Interviewer: The target's very first residue is a methionine. How does the starting nanobody meet it?

Designer: It lays a leucine, a phenylalanine and a tyrosine against it. The target is a lipoyl-binding domain-containing protein from Mesorhizobium. Every structure and binding effect here is a computed estimate that only experiments could confirm.

Interviewer: The target sequence is: MLMLEVRIPKMGASTVDVDLTKWHVSVGTSVVPGQILAEVESEKTNIEIEAETAGVVAEILVDEGAVTGVGTVICRIKTE

The starting nanobody is: QVQLQESGGGLVQAGGSLRLSCAASRSIDDAVLANWYRQPPGMQRELVATIFQSGSTYYADSVKGRFTISRDRARNTVYLQMNSLKPEDTGVYYCNAEYVNRGRNSLEDYWGQGTQVTVSS

Computed backbone of the complex, before any changes:
Amino acid sequence: MLMLEVRIPKMGASTVDVDLTKWHVSVGTSVVPGQILAEVESEKTNIEIEAETAGVVAEILVDEGAVTGVGTVICRIKTE
Amino acid sequence: QVQLQESGGGLVQAGGSLRLSCAASRSIDDAVLANWYRQPPGMQRELVATIFQSGSTYYADSVKGRFTISRDRARNTVYLQMNSLKPEDTGVYYCNAEYVNRGRNSLEDYWGQGTQVTVSS
Repeated sequence: MLMLEVRIPKMGASTVDVDLTKWHVSVGTSVVPGQILAEVESEKTNIEIEAETAGVVAEILVDEGAVTGVGTVICRIKTE
Repeated sequence: QVQLQESGGGLVQAGGSLRLSCAASRSIDDAVLANWYRQPPGMQRELVATIFQSGSTYYADSVKGRFTISRDRARNTVYLQMNSLKPEDTGVYYCNAEYVNRGRNSLEDYWGQGTQVTVSS
């Protein structure tokens, strides 16, 4: 069983700051591939961060409303 | 706040079977996942099997096809059925359950005291 780190993806060549605007899951939520975990926002781009694997959300590291950066670990998932 | 108690360990000859039990003082349905770990003599503790709240399971490669993790919700108990035991399976077996820690945005681990399994050749 592996712990998967979910990170803010690169959203453009010059993107530095990203707002985590909404969590759709919490610690203890079971997830499946394609399930939306969070919404993030840069200056002009909104994206939904999706689960890549089935598992359970083990830890949330970035609060809703926080400003963070590309590559930041936002949650950890214990994979099946 | 959660107490886990293992039982069912003992001495068994290679090829034999044992069933380990882990009784929980809090509903096992509330656990996000439950695990069996083992610590072989002189080695680090290693994950053996996991059962998720969904019912999905995970097994270490060394035990796949021989061990089965399960739970009995009515008895608040997690089991490890160990078949085709080998001397390499010798060690202290620990039950672990993980619950949501609302205050820390993380899972919280609870551990049993362990039960000895000894597989003789």

What else forms the interface?

Designer: Numbering sequentially along each chain, the binder's CDR1 touches target G28 and V56, while CDR2 reaches M1, V56 and E80. CDR3 rests on target V27, hydrogen-bonds to the backbone of A58 and I60, and forms a salt bridge with K78. Each round mutates the incumbent, the best design so far, and is compared with it.

Interviewer: Round one is S56->Y + N105->H. Binder S56 hydrogen-bonds to target E80, while N105 lies against target I60, bonded backbone to backbone. What happens?

Designer: The pair comes out far behind in the prediction, with no reliable pose. Either new ring might crowd the interface. The starting design stays.

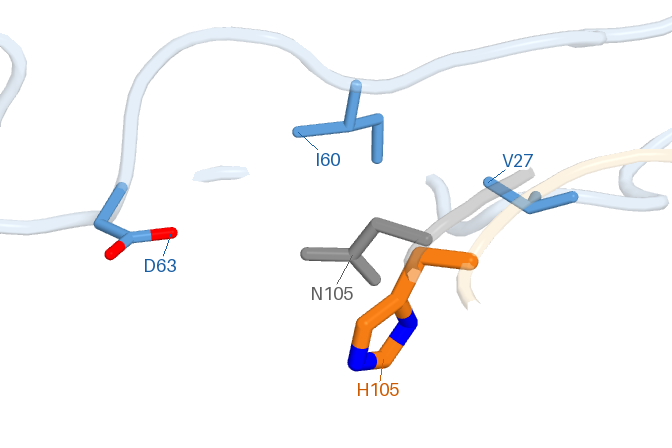
N105->H near target V27, I60 and D63, with the old side chain gray, the new one orange and target residues blue. Only one of the repeated predictions is pictured each time, with dashes for its possible hydrogen bonds; some don't hold up in repeat predictions, and the text doesn't count them.

Interviewer: Round two is S54->T + S106->R. Binder S54 grazes target E80, and S106 brushes V27, A58 and E59.

Designer: This comes out ahead in the prediction, and both mutations are kept. T54 only skims target S30 and E80, but R106 settles against E59. A long, positive side chain plausibly suits that glutamate, though no salt bridge appears and the threonine may contribute.

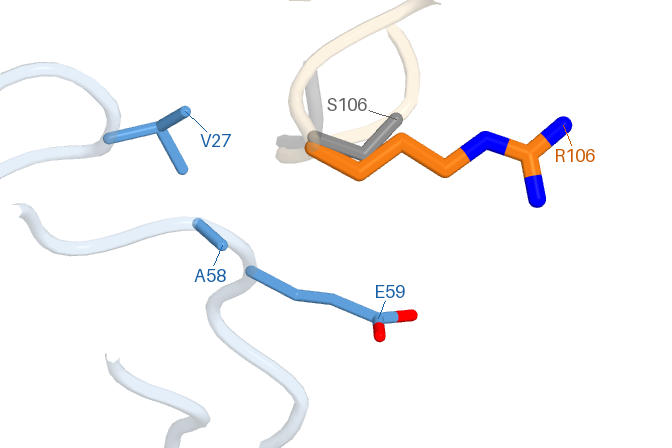
S106->R beside target V27, A58 and E59.

Interviewer: Round three tries F52->Y + D109->E. Binder F52 sits against target M1, V56 and E80, while D109 has no steady partner.

Designer: The prediction puts it ahead, making it the incumbent. Y52 keeps those contacts and adds a hydrogen bond to target E80. E109, one carbon longer than aspartate, forms a salt bridge with target K78. Binder L33 and N35 also close on M1, and framework Y37 hydrogen-bonds to its backbone. The added hydroxyl and the longer reach could each help.

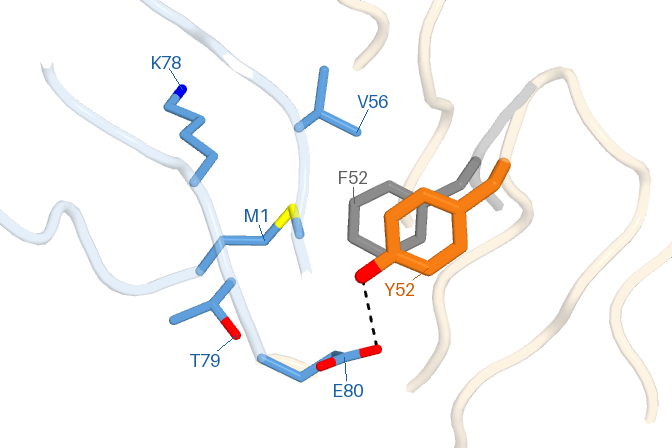
F52->Y among target M1, V56, K78 and E80.

Interviewer: Round four is Y52->F + Y58->S. That removes the hydroxyl bonded to target E80, along with binder Y58's ring, which now also leans on E80.

Designer: It comes out about level, so the incumbent stays. F52 keeps the packing, S58 has no steady contact, and binder N35 and Y37 lose touch with target M1. Those contacts are apparently dispensable in this combination, which cautions against crediting the hydroxyl for round three.

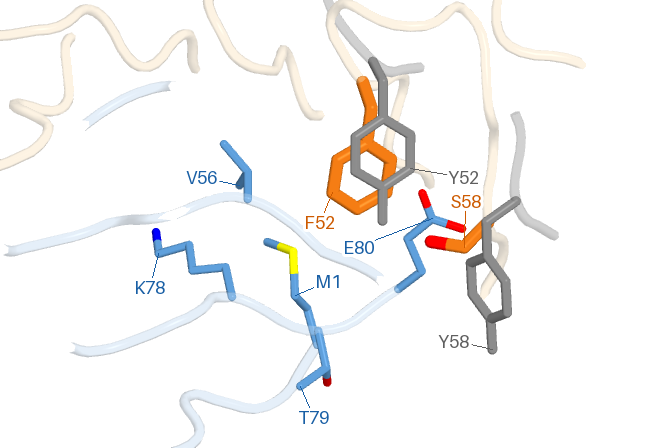
Y52->F + Y58->S with target M1, V56, K78 and E80.

Interviewer: Round five is L107->Y alone. This CDR3 leucine nestles against target V27 and A58 and makes a backbone hydrogen bond with A58.

Designer: Tyrosine falls far behind in the prediction, and the complex has no dependable pose. A rigid ring probably fits poorly where the backbone must lie so close to the target.

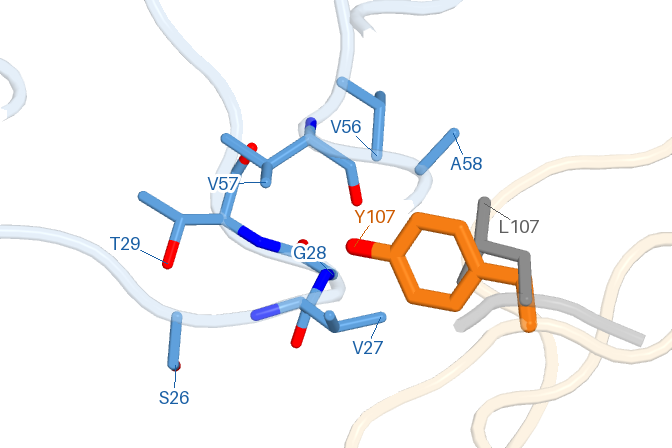
L107->Y overlaid on the earlier pose, near target V27, V56 and A58.

Interviewer: In round six, L107->W puts tryptophan at that same contact with target V27 and A58.

Designer: It too lands far behind, without a trustworthy pose. Tryptophan is very hydrophobic, so greasiness alone seems insufficient and shape likely matters.

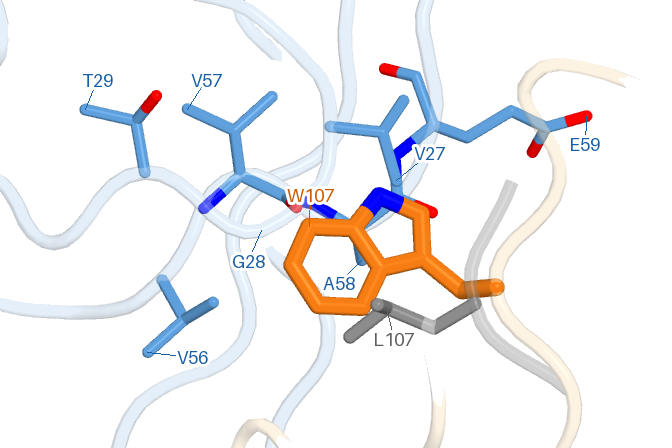
L107->W overlaid on the earlier pose, near target V27, A58 and E59.

Interviewer: Round seven pairs N105->T + E109->N, changing the binder's contact with target I60 and its salt bridge to K78.

Designer: The prediction leaves it far behind, with no settled pose. Asparagine lacks the charge for that bridge, and threonine's branch beside the backbone may disturb the pairing with I60. I can't separate the two effects.

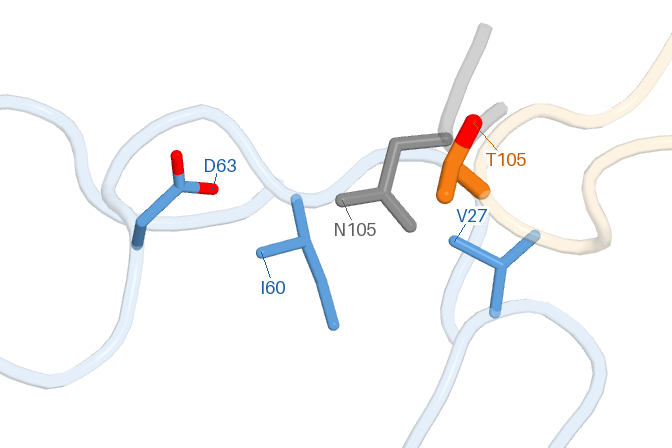
N105->T overlaid on the earlier pose, near target V27, I60 and D63.

Interviewer: What about round eight, V32->S + R106->K? Binder V32 touches target G28 and V56, and R106 rests on E59.

Designer: That comes out behind in the prediction. K106 still lies against target E59, but S32 only grazes G28 and V56. Losing a little hydrophobic contact could explain it, as could trading arginine's broad tip for lysine's.

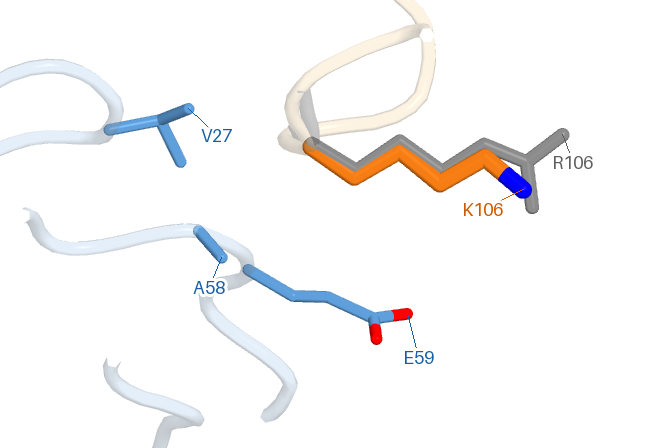
R106->K beside target V27, A58 and E59.

Interviewer: Round nine is L107->I + E109->Q. The leucine covers target V27 and A58, and the glutamate pairs with K78.

Designer: Conservative as they look, together they finish far behind, and no pose is convincing. Isoleucine branches closer to the backbone than leucine, while glutamine keeps glutamate's length without its charge. Either difference could unseat CDR3.

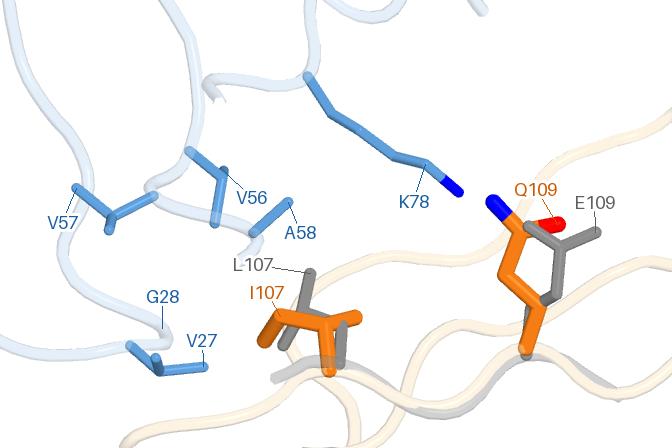
L107->I + E109->Q overlaid on the earlier pose, near target V27, A58 and K78.

Interviewer: Round ten brings V100->Y + N105->V, at binder residues resting on target V27 and I60 respectively.

Designer: The variant trails far behind in the prediction and finds no reliable pose. Tyrosine may be too bulky beside V27, or valine may be a poor substitute for the polar asparagine.

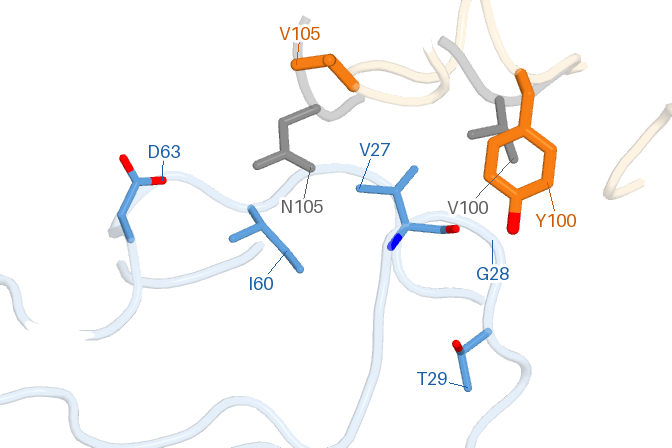
V100->Y + N105->V overlaid on the earlier pose, near target V27, G28 and I60.

Interviewer: Round eleven is L33->I, in CDR1, where the leucine touches target M1 and V56.

Designer: Isoleucine comes out ahead in the prediction and joins the incumbent. It keeps both contacts and also reaches target K78, although binder V32 lets go of G28 and V56. With size and hydrophobicity essentially unchanged, the gain probably comes from shape, perhaps a better fit against the lysine's carbon chain.

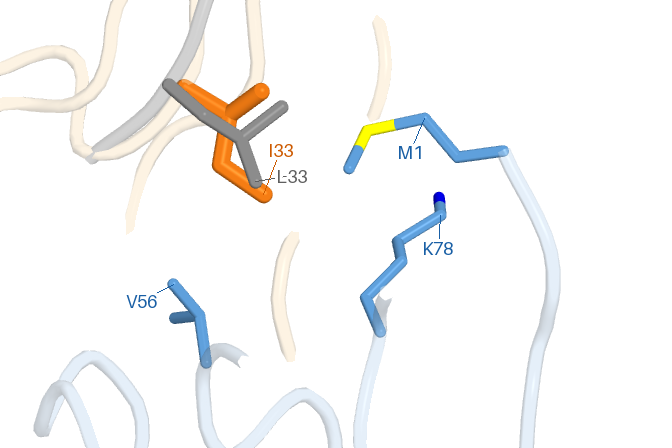
L33->I among target M1, V56 and K78.

Interviewer: Round twelve combines Y58->R + V100->G. The binder's tyrosine lies against target E80, its valine against V27.

Designer: This drops far behind, and the modelled pose shifts. R58 stays against target E80 and hydrogen-bonds to its backbone, but G100 hardly reaches V27. Binder N35 and Y37 lose M1, and Y52 loses its bond to E80. Glycine may remove packing and loosen CDR3, though the arginine could also drive the shift.

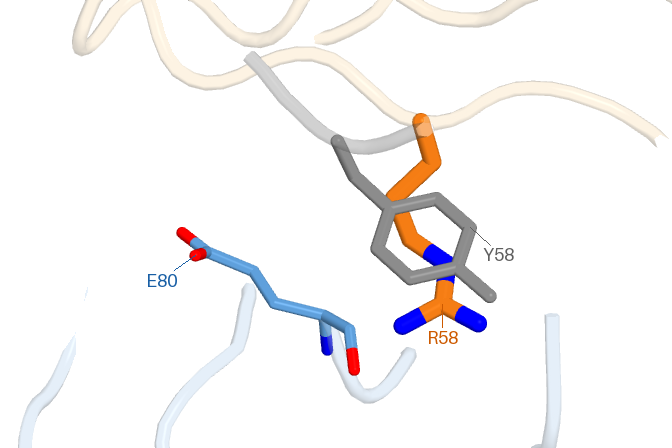
Y58->R beside target E80.

Interviewer: Round thirteen tests N35->K, at a binder asparagine that sits against target M1.

Designer: Lysine ends up far behind in the prediction, with no credible pose. A long, charged side chain seems hard to accommodate by the methionine, and target K78 nearby might repel it.

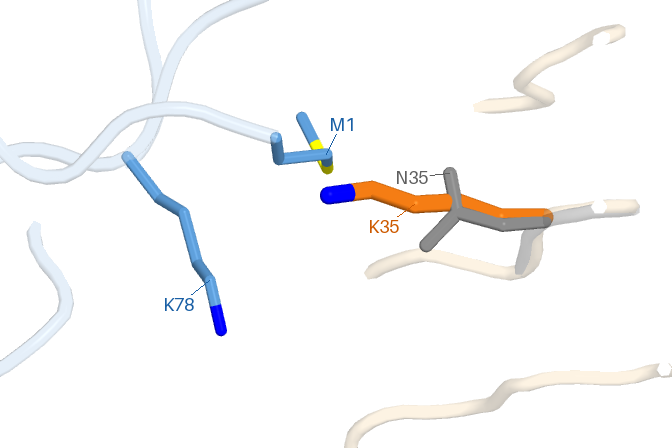
N35->K overlaid on the earlier pose, near target M1 and K78.

Interviewer: And round fourteen, N35->F, with an uncharged ring at that M1 contact?

Designer: It also comes out far behind. F35 does touch target M1, and binder V32 regains G28, but Y37 loses its hydrogen bond to M1 and Y52 no longer rests on that residue. Both replacements are larger than asparagine, so limited room is a plausible shared cause.

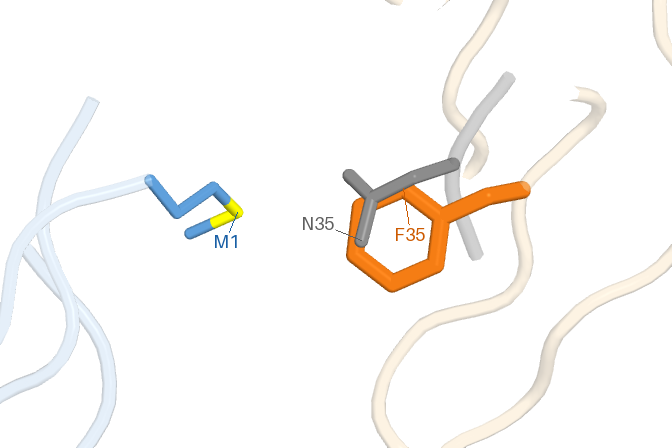
N35->F beside target M1.

Interviewer: Round fifteen is Y58->S + N105->G, trimming the binder side chains on target E80 and I60.

Designer: The prediction places it far behind. S58 hydrogen-bonds to target E80, while binder Y52 stops packing there. G105 loses the backbone bond to I60 and only skims the target. Since Y58->S was tolerated in round four, albeit in a different background, I suspect the flexible glycine.

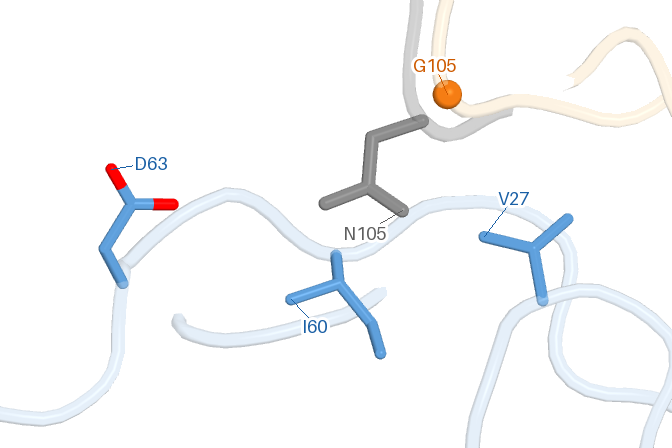
N105->G near target V27, I60 and D63.

Interviewer: Round sixteen is Y58->S + E98->F. Binder Y58 leans on target E80, and E98 lies along K78, forming a salt bridge.

Designer: Far behind is where this one comes out. S58 again bonds to target E80, and binder V32 regains V56. F98 still touches K78 but cannot pair with its charge, and binder E109's bridge disappears too. Leaving that lysine without acidic partners is the likely cost.

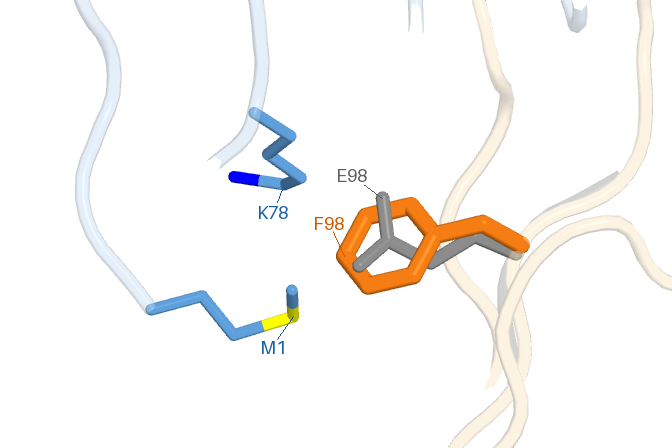
E98->F near target M1 and K78.

Interviewer: Round seventeen offers Y58->I + N105->S, again at the contacts with target E80 and I60.

Designer: The pair sits far behind in the prediction. I58 rests on target E80, and S105 keeps the backbone bond to I60 but loses the packing. Binder V32 recovers G28 and V56, whereas N35 loses M1 and Y52 loses E80. Serine may be too short, though the isoleucine could share the blame.

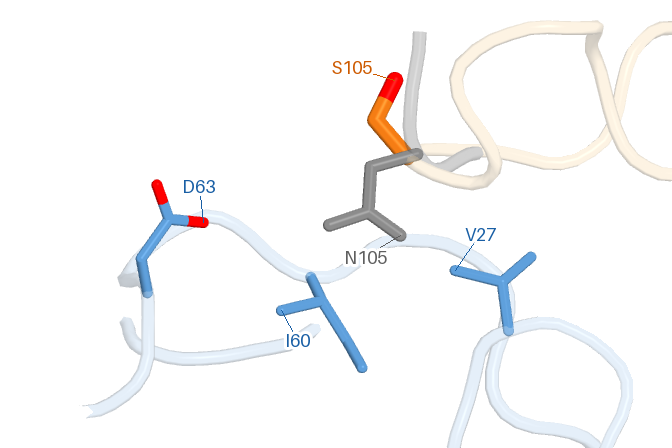
N105->S near target V27, I60 and D63.

Interviewer: Round eighteen is N105->L by itself, replacing the asparagine that lies against target I60 and bonds to its backbone.

Designer: Leucine comes out far behind in the prediction. The backbone bond survives and binder V32 regains target G28 and V56, but the packing on I60 goes. Here the effect belongs to one mutation. Leucine is roughly asparagine's shape, so the polar amide may help set the loop's conformation, although the contacts don't establish that.

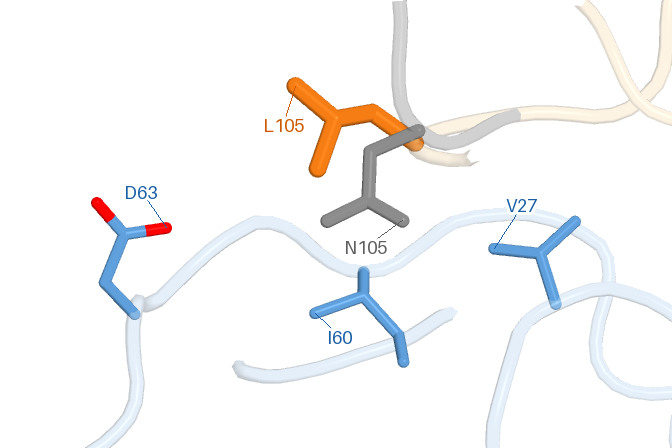
N105->L near target V27, I60 and D63.

Interviewer: Which design is best overall?

Designer: The incumbent from round eleven, which comes out far ahead of the start in the prediction. It carries L33->I + F52->Y + S54->T + S106->R + D109->E, and its modelled interface is confident.

Its sequence is: QVQLQESGGGLVQAGGSLRLSCAASRSIDDAVIANWYRQPPGMQRELVATIYQTGSTYYADSVKGRFTISRDRARNTVYLQMNSLKPEDTGVYYCNAEYVNRGRNRLEEYWGQGTQVTVSS

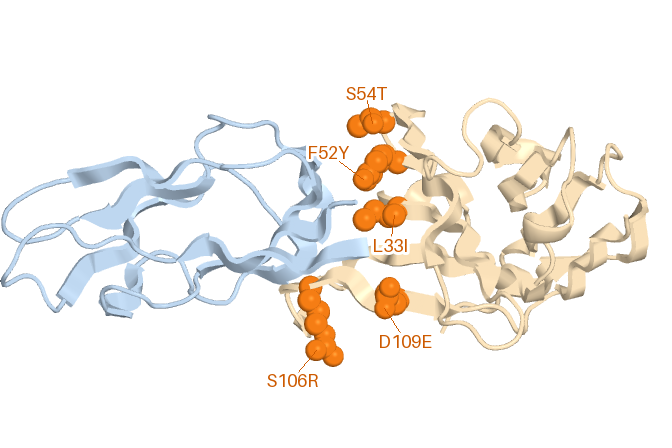
The whole final complex, with the target pale blue, the binder pale orange and side chains that differ from the start as orange spheres.

Interviewer: So what does this target want from a binder?

Designer: The predictions favor a CDR3 whose backbone pairs with target A58 and I60, using leucine at binder 107 and asparagine at 105. They favor binder glutamates at 98 and 109 around target K78, valine at 100 against V27, and arginine at 106 beside E59, though most of that evidence comes from paired mutations.

Around target M1 and V56, they favor isoleucine at binder 33, a compact asparagine at 35 and an aromatic ring at 52, with Y37 bonded to M1's backbone. Binder 58, by target E80, appears more negotiable.

The changes to avoid, on these predictions, are large rings at binder 107, bulkier side chains at 35, replacing N105, and removing the negative charges that face target K78.